A phenylalanine on a surface loop marks this site on the target, a bacterial protein containing an opioid growth factor receptor (OGFr) conserved domain. The binder is a 68-residue minibinder, and every swap is made in it. All structures and binding changes here are computed, not measured in the lab.

Target: MTEASAGPIHAFLAGRGRDGRGRGLADVLAFDDARIEGVHDFIQWLFPLAEASRAVPGAPVLGPAEAEAIRADPAARAGLLAARDRMQRFYAATDGWLTAFDHNHLRITRILTALRDLAGPEEARAFHDAVLRLNDAAGSPVNPGSLDYWRRAVG

Starting binder, our first lead: QRPPKPFSEMSDDDKLFILALFRRFREEARAKGLTDPGAVVDAFIARNGPRDSAKSKAQIRRYILENR

The predicted pose of the binder on its target:
Amino acid sequence: MTEASAGPIHAFLAGRGRDGRGRGLADVLAFDDARIEGVHDFIQWLFPLAEASRAVPGAPVLGPAEAEAIRADPAARAGLLAARDRMQRFYAATDGWLTAFDHNHLRITRILTALRDLAGPEEARAFHDAVLRLNDAAGSPVNPGSLDYWRRAVG
Amino acid sequence: QRPPKPFSEMSDDDKLFILALFRRFREEARAKGLTDPGAVVDAFIARNGPRDSAKSKAQIRRYILENR
């Protein structure tokens, strides 16, 4: 039985809808690491933001009513946390992002922001701690500006 | 410590990310009175750039100055 959704992002995170490319949540979470790295139009659906993206035209923008529906829906919360776990496995399994500048540094900021806003500061802090431990173990190669963005994102 | 990614191996997305990060740094530097373009880029690279590659630093500097 399908529950009503407050919008397409809510439906997608709850496992009841599709993203802008017709993929369901399970399809995106099944991406292997090469697809996680190389596909550029999924991350905004997994970790939606309230602010319009100037860098990614057509990225979904999360309105207040849809954000509240996501916070209140256990299926959407579970989907968001499963997405967080998939990305954590990606960063644990790869090392391309462990350098001074990498586009994944911006993706991490997005993940932290969406987790804080939609799942709460403790869930965001858990992901933040995980990526910081990986960076520390690699000798802290990530630039300090990105580390500052991450810190600000978790609040 | 892992060696920094050479500029020749950076993707277009990585380069755009560098510009975005630089532009934020520039606004903060302007608020503190640092406005000379070369000095701002040099401060940015000193703070954020790869620690062990003068070649990569020079390539990043040139790229920022050409695209800022």

## Variant 1

Binder Asp13 hydrogen-bonds to target His40, Phe17 and Leu21 pack on target Phe101, and Glu28 pairs with target Arg152. If we make D13T, F17E, L21F and E28D, do we lose affinity?

Prediction: Yes, affinity falls, and no reliable pose emerges. Putting a charge against Phe101 may be costly, though no swap is isolated.

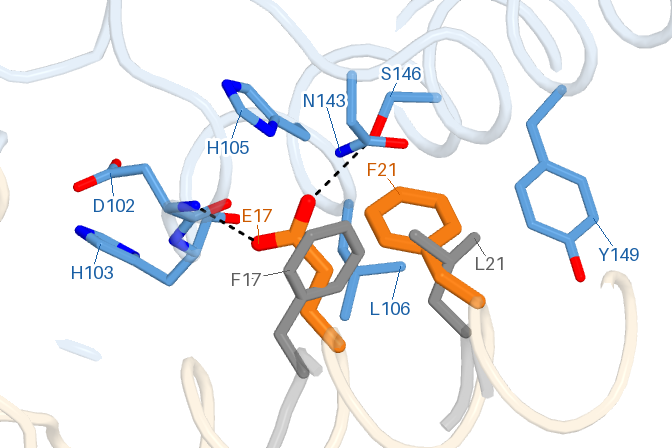
L21F and F17E near target His105, Leu106 and Tyr149, with old side chains gray, new ones orange and target residues blue. Throughout, dashed lines are the polar contacts of just the one model drawn; the text goes by what most predictions agree on, which may be fewer bonds.

## Variant 2

Binder Gln1 only grazes target Ala138 and Gly139. Does Q1F gain or lose affinity against the current lead?

Prediction: Neither; affinity is about conserved. The ring rests on both residues, but a probably mobile chain end may profit little. The swap is dropped.

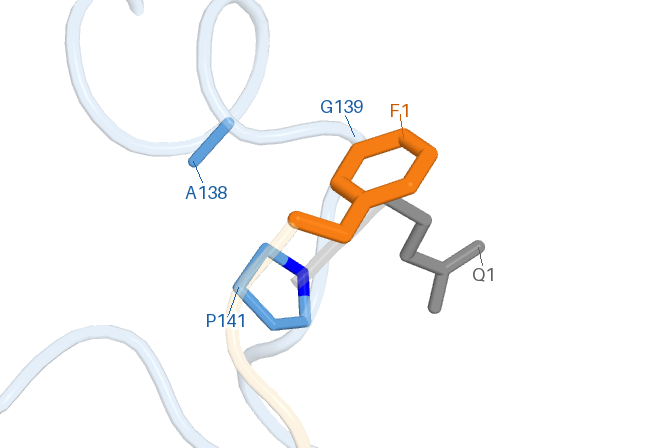
Q1F beside target Ala138, Gly139 and Pro141.

## Variant 3

Binder Arg2 and Glu28 form salt bridges with target Asp95 and Arg152. Asn48 hydrogen-bonds to the target's Gly145 backbone, and Gly49 brushes its Phe101. How does binding shift, if at all, with R2N, E28Q, N48R and G49Y?

Prediction: It shifts far downward, leaving the pose uncertain. Lost charge pairs and added bulk could both contribute.

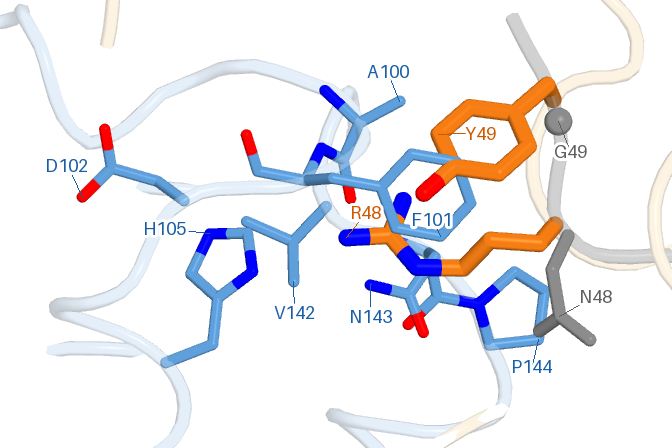
N48R and G49Y, laid onto the earlier pose, near target Ala100, Phe101 and Asn143.

## Variant 4

Binder Asp14 hydrogen-bonds to the target's His103 backbone, Phe17 and Leu21 cover its Phe101, and Glu28 meets its Arg152. Do D14H, F17L, L21R and E28H leave binding better or worse?

Prediction: Much worse, with no dependable pose. An arginine amid nonpolar packing is one plausible cause.

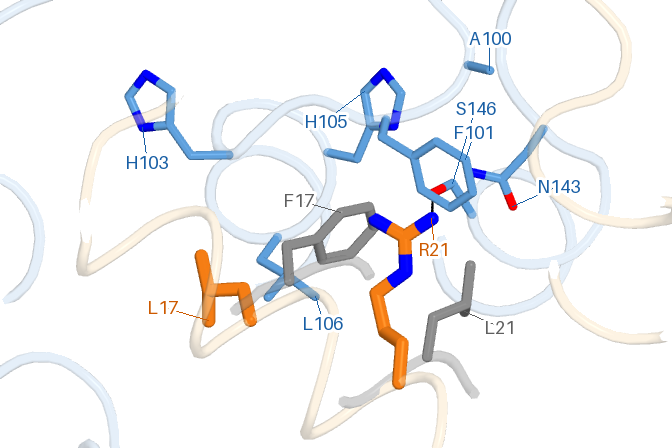
L21R and F17L near target Phe101, His105 and Leu106.

## Variant 5

Binder Leu21 sits against target Phe101, Gly145 and Tyr149. Does L21Y give the target a stronger partner?

Prediction: No, a weaker one, which cannot be placed with confidence. The space seems to suit leucine's branched shape better than a long, rigid ring.

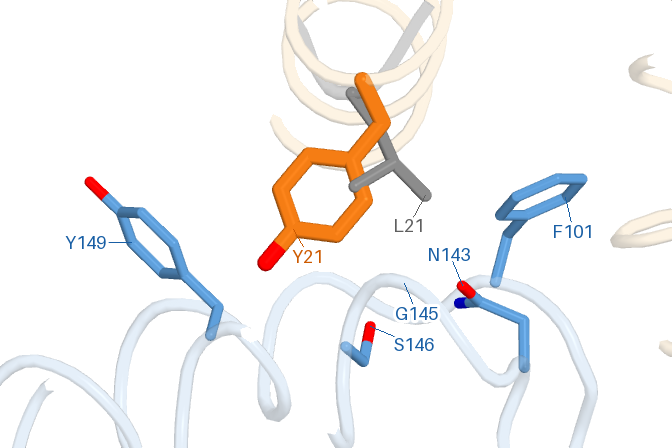
L21Y among target Phe101, Gly145 and Tyr149.

## Variant 6

Binder Phe17 and Asn48 contact target Phe101, Glu28 pairs with target Arg152, and Arg47 leans on target Pro144. With F17M, E28D, R47D and N48L, do we lose affinity?

Prediction: Yes, affinity falls, and the pose is unresolved. Losing the ring at 17 or the hydrogen bond from 48 might explain it.

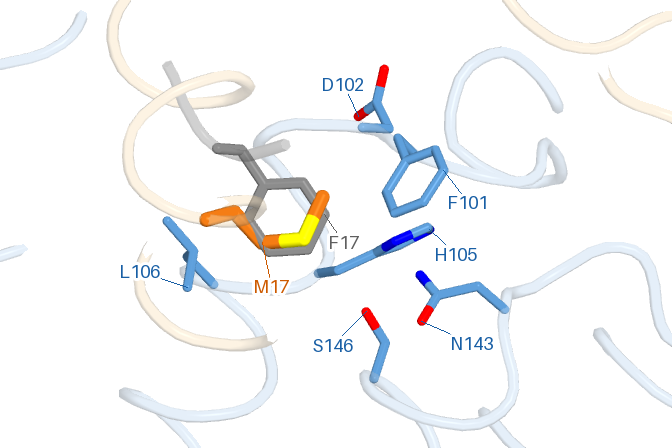
F17M near target Phe101, His105 and Leu106.

## Variant 7

Binder Leu16 has no lasting target contact. Does L16D gain or lose affinity?

Prediction: Neither; affinity holds roughly steady. The aspartate also stays clear of the target, which may explain the tolerance. Binder Arg51 loses its hydrogen bond to target Ser140, and we keep the current lead.

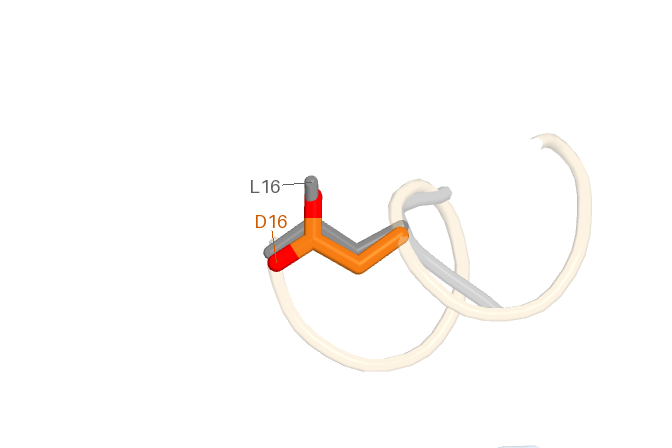
L16D, with no target residue close enough to draw.

## Variant 8

Binder Leu21 and Phe44 press on target Phe101, while Glu28 and Arg47 meet target Arg152 and Pro144. How does binding shift with L21M, E28Q, F44T and R47K?

Prediction: It shifts sharply downward, without a trustworthy pose. A small, polar threonine may leave a gap beside Phe101, though the other swaps could share the blame.

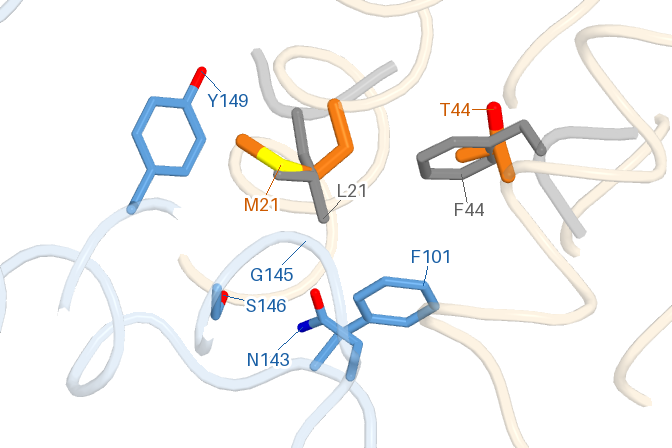
L21M and F44T, laid onto the earlier pose, near target Phe101 and Tyr149.

## Variant 9

Binder Asp13 touches target His40 and His103; Thr35, Val41 and Ile64 make no steady target contact. Is binding better or worse with D13A, T35N, V41A and I64V?

Prediction: Neither; binding looks about equal. Ala13 still touches His103 but loses the His40 hydrogen bond, suggesting that bond is dispensable. These swaps are set aside.

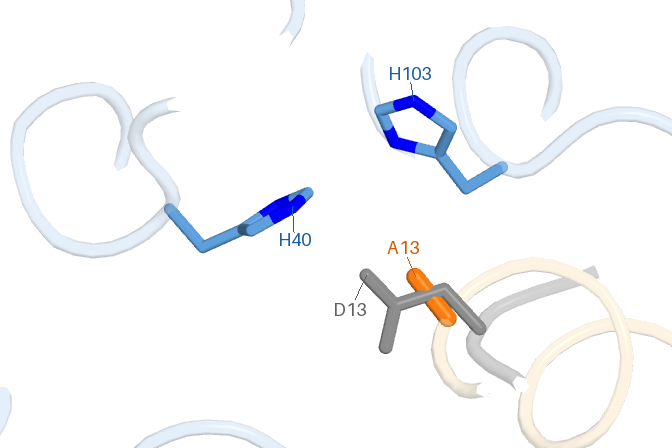
D13A beside target His40 and His103.

## Variant 10

Binder Arg2 packs against target Asp95 and forms a salt bridge with it. Does R2L make a stronger partner?

Prediction: No, a far weaker one, with no convincing pose. Leucine cannot pair with a carboxylate, so this salt bridge probably helps anchor the binder's opening loop.

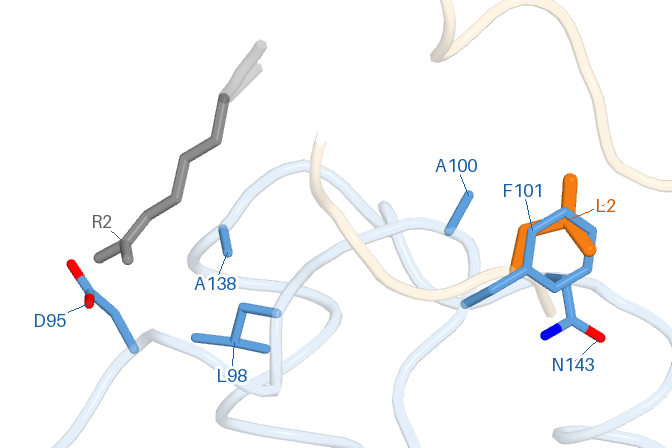
R2L, laid onto the earlier pose, near target Asp95, Leu98 and Ala100.

## Variant 11

Binder Pro4 skims target Thr99, Asp14 lies near target Asp102, and Phe17 and Asn48 touch target Phe101. If we make P4E, D14E, F17Y and N48A, do we lose affinity?

Prediction: Yes, affinity falls, and the placement is doubtful. Extra negative charge, a hydroxyl at 17 and the missing amide at 48 are all candidates.

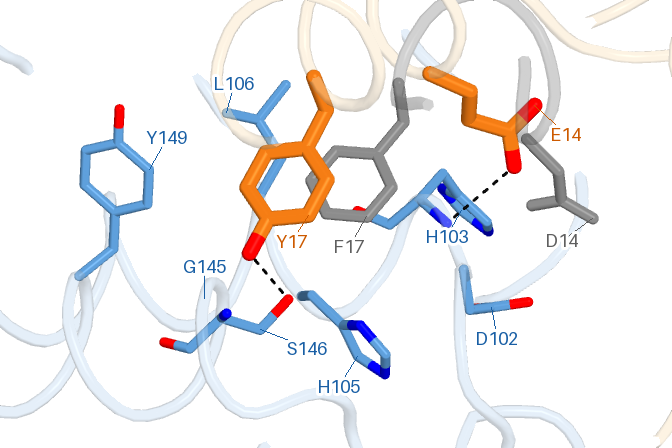
F17Y and D14E near target Asp102, His103 and Leu106.

## Variant 12

Binder Lys5 contacts target Thr99 and forms a salt bridge with target Asp102. Does K5D gain or lose affinity?

Prediction: It loses affinity, and no firm pose is found. Reversing the charge likely turns attraction to Asp102 into repulsion.

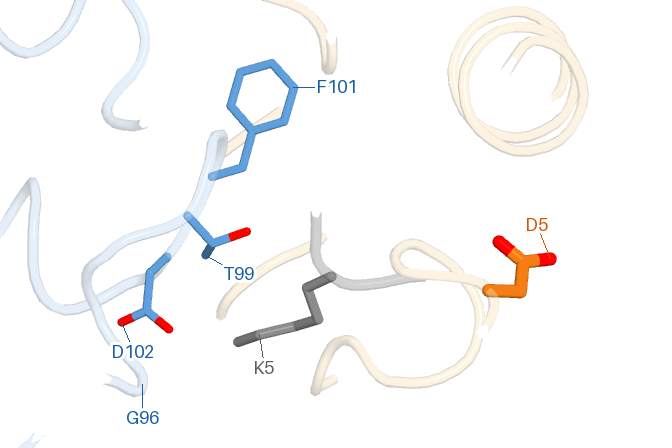
K5D, laid onto the earlier pose, near target Thr99 and Asp102.

## Variant 13

Binder Asp13 hydrogen-bonds to target His40 and rests on target His103. How does binding shift with D13Y?

Prediction: It shifts strongly upward. Tyr13 packs on both histidines and on target Ala55, which binder Leu16 now reaches too. The broad ring probably covers surface that aspartate and alanine cannot. Binder Arg24 loses its hydrogen bond to target Tyr149, but this variant becomes the current lead.

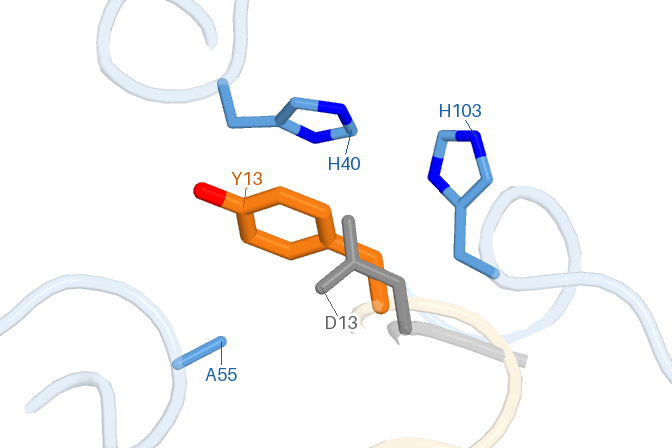
D13Y among target His40, Ala55 and His103.

## Variant 14

Binder Asp14 and Arg24 each sit near a like charge, target Asp102 and Arg152 respectively. Binder Ala20 has no steady contact, and Phe25 grazes target Tyr149. Do D14S, A20V, R24M and F25V leave binding better or worse?

Prediction: Better. Ser14 hydrogen-bonds to Asp102 and keeps the bond to the target's His103 backbone. Val20 reaches target Arg54 and Leu106, Met24 packs on Tyr149, and Val25 only brushes it. Relieving both repulsions may outweigh binder Lys5 losing its salt bridge, though no swap earns individual credit. All four carry forward.

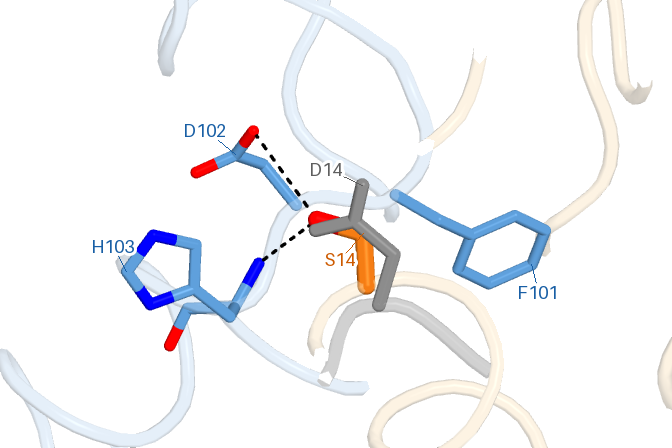
D14S beside target Phe101, Asp102 and His103.

## Variant 15

Binder Met24 lies on target Tyr149, and Val25 skims it. Arg47 now meets target Pro144 and Asp148, while Arg51 hydrogen-bonds to the target's backbone at Gly139 and Ser140. Do M24W, V25F, R47Y and R51N make a stronger partner?

Prediction: Yes, a stronger one. Trp24 spans Tyr149 and target Leu106. Tyr47 stays on Pro144 and trades the Asp148 salt bridge for a hydrogen bond. Asn51 and the restored Phe25 make no lasting contact. Broader aromatic packing is a plausible reason, and the whole set enters the current lead.

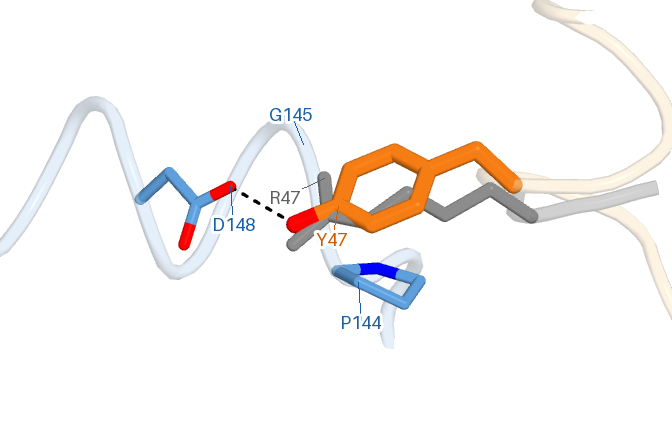
R47Y near target Pro144, Gly145 and Asp148.

## Variant 16

Binder Leu16 touches target Ala55, and Ile18 touches target Phe101. Glu28 bonds with target Tyr149 and Arg152, and Asn48 with the target's Gly145 backbone. With L16V, I18Y, E28Y and N48L, do we lose affinity?

Prediction: Yes, affinity falls steeply, and the pose moves. Val16 adds target Arg54, and Tyr18 and Leu48 still touch Phe101. However, Tyr28 loses contact, the Gly145 bond disappears, and binder Lys5 leaves target Thr99. Those polar links may have held the binder in register. The lead stands.

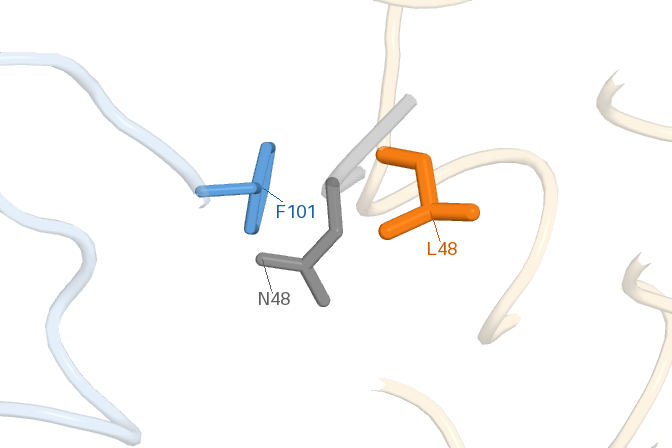
N48L beside target Phe101, with the old binder laid onto the new pose.

## What the target wants

The best design is variant 15, predicted to bind far better than the start, with a confidently modelled interface. It carries D13Y, D14S, A20V, R24W, R47Y and R51N.

Final binder: QRPPKPFSEMSDYSKLFILVLFRWFREEARAKGLTDPGAVVDAFIAYNGPNDSAKSKAQIRRYILENR

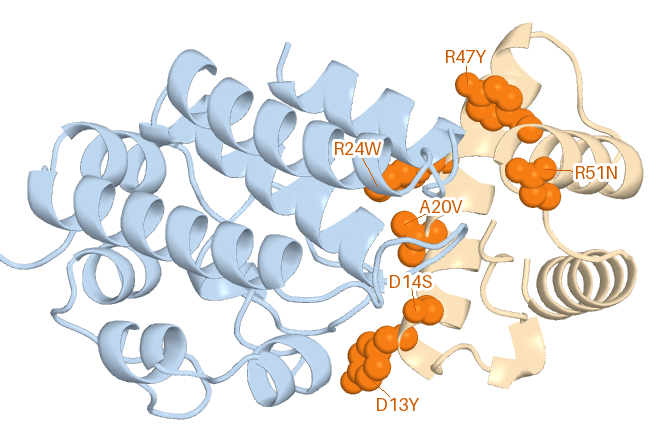
The final complex, with the target pale blue, the binder pale orange and side chains that differ from the start as orange spheres.

The predictions favor surrounding target Phe101 with nonpolar side chains: binder Met10, Phe17, Ile18, Leu21, Phe44 and Ile60. Around that core they favor aromatic rings, most clearly Tyr13 against the target's His40 and His103. Trp24 on target Leu106 and Tyr149, Tyr47 on target Pro144, and a small, neutral Ser14 beside target Asp102 have support only as parts of groups.

They also favor keeping polar anchors: binder Arg2 for target Asp95, Lys5 for target Thr99 and, less certainly, Glu28 for target Arg152 and Asn48 for the target's Gly145 backbone. They argue against removing the positive charge at binder position 2, placing an acid at 5 or crowding 21 with tyrosine. Every variant that altered Phe17 or Leu21 is predicted to bind worse, so both are best left in place.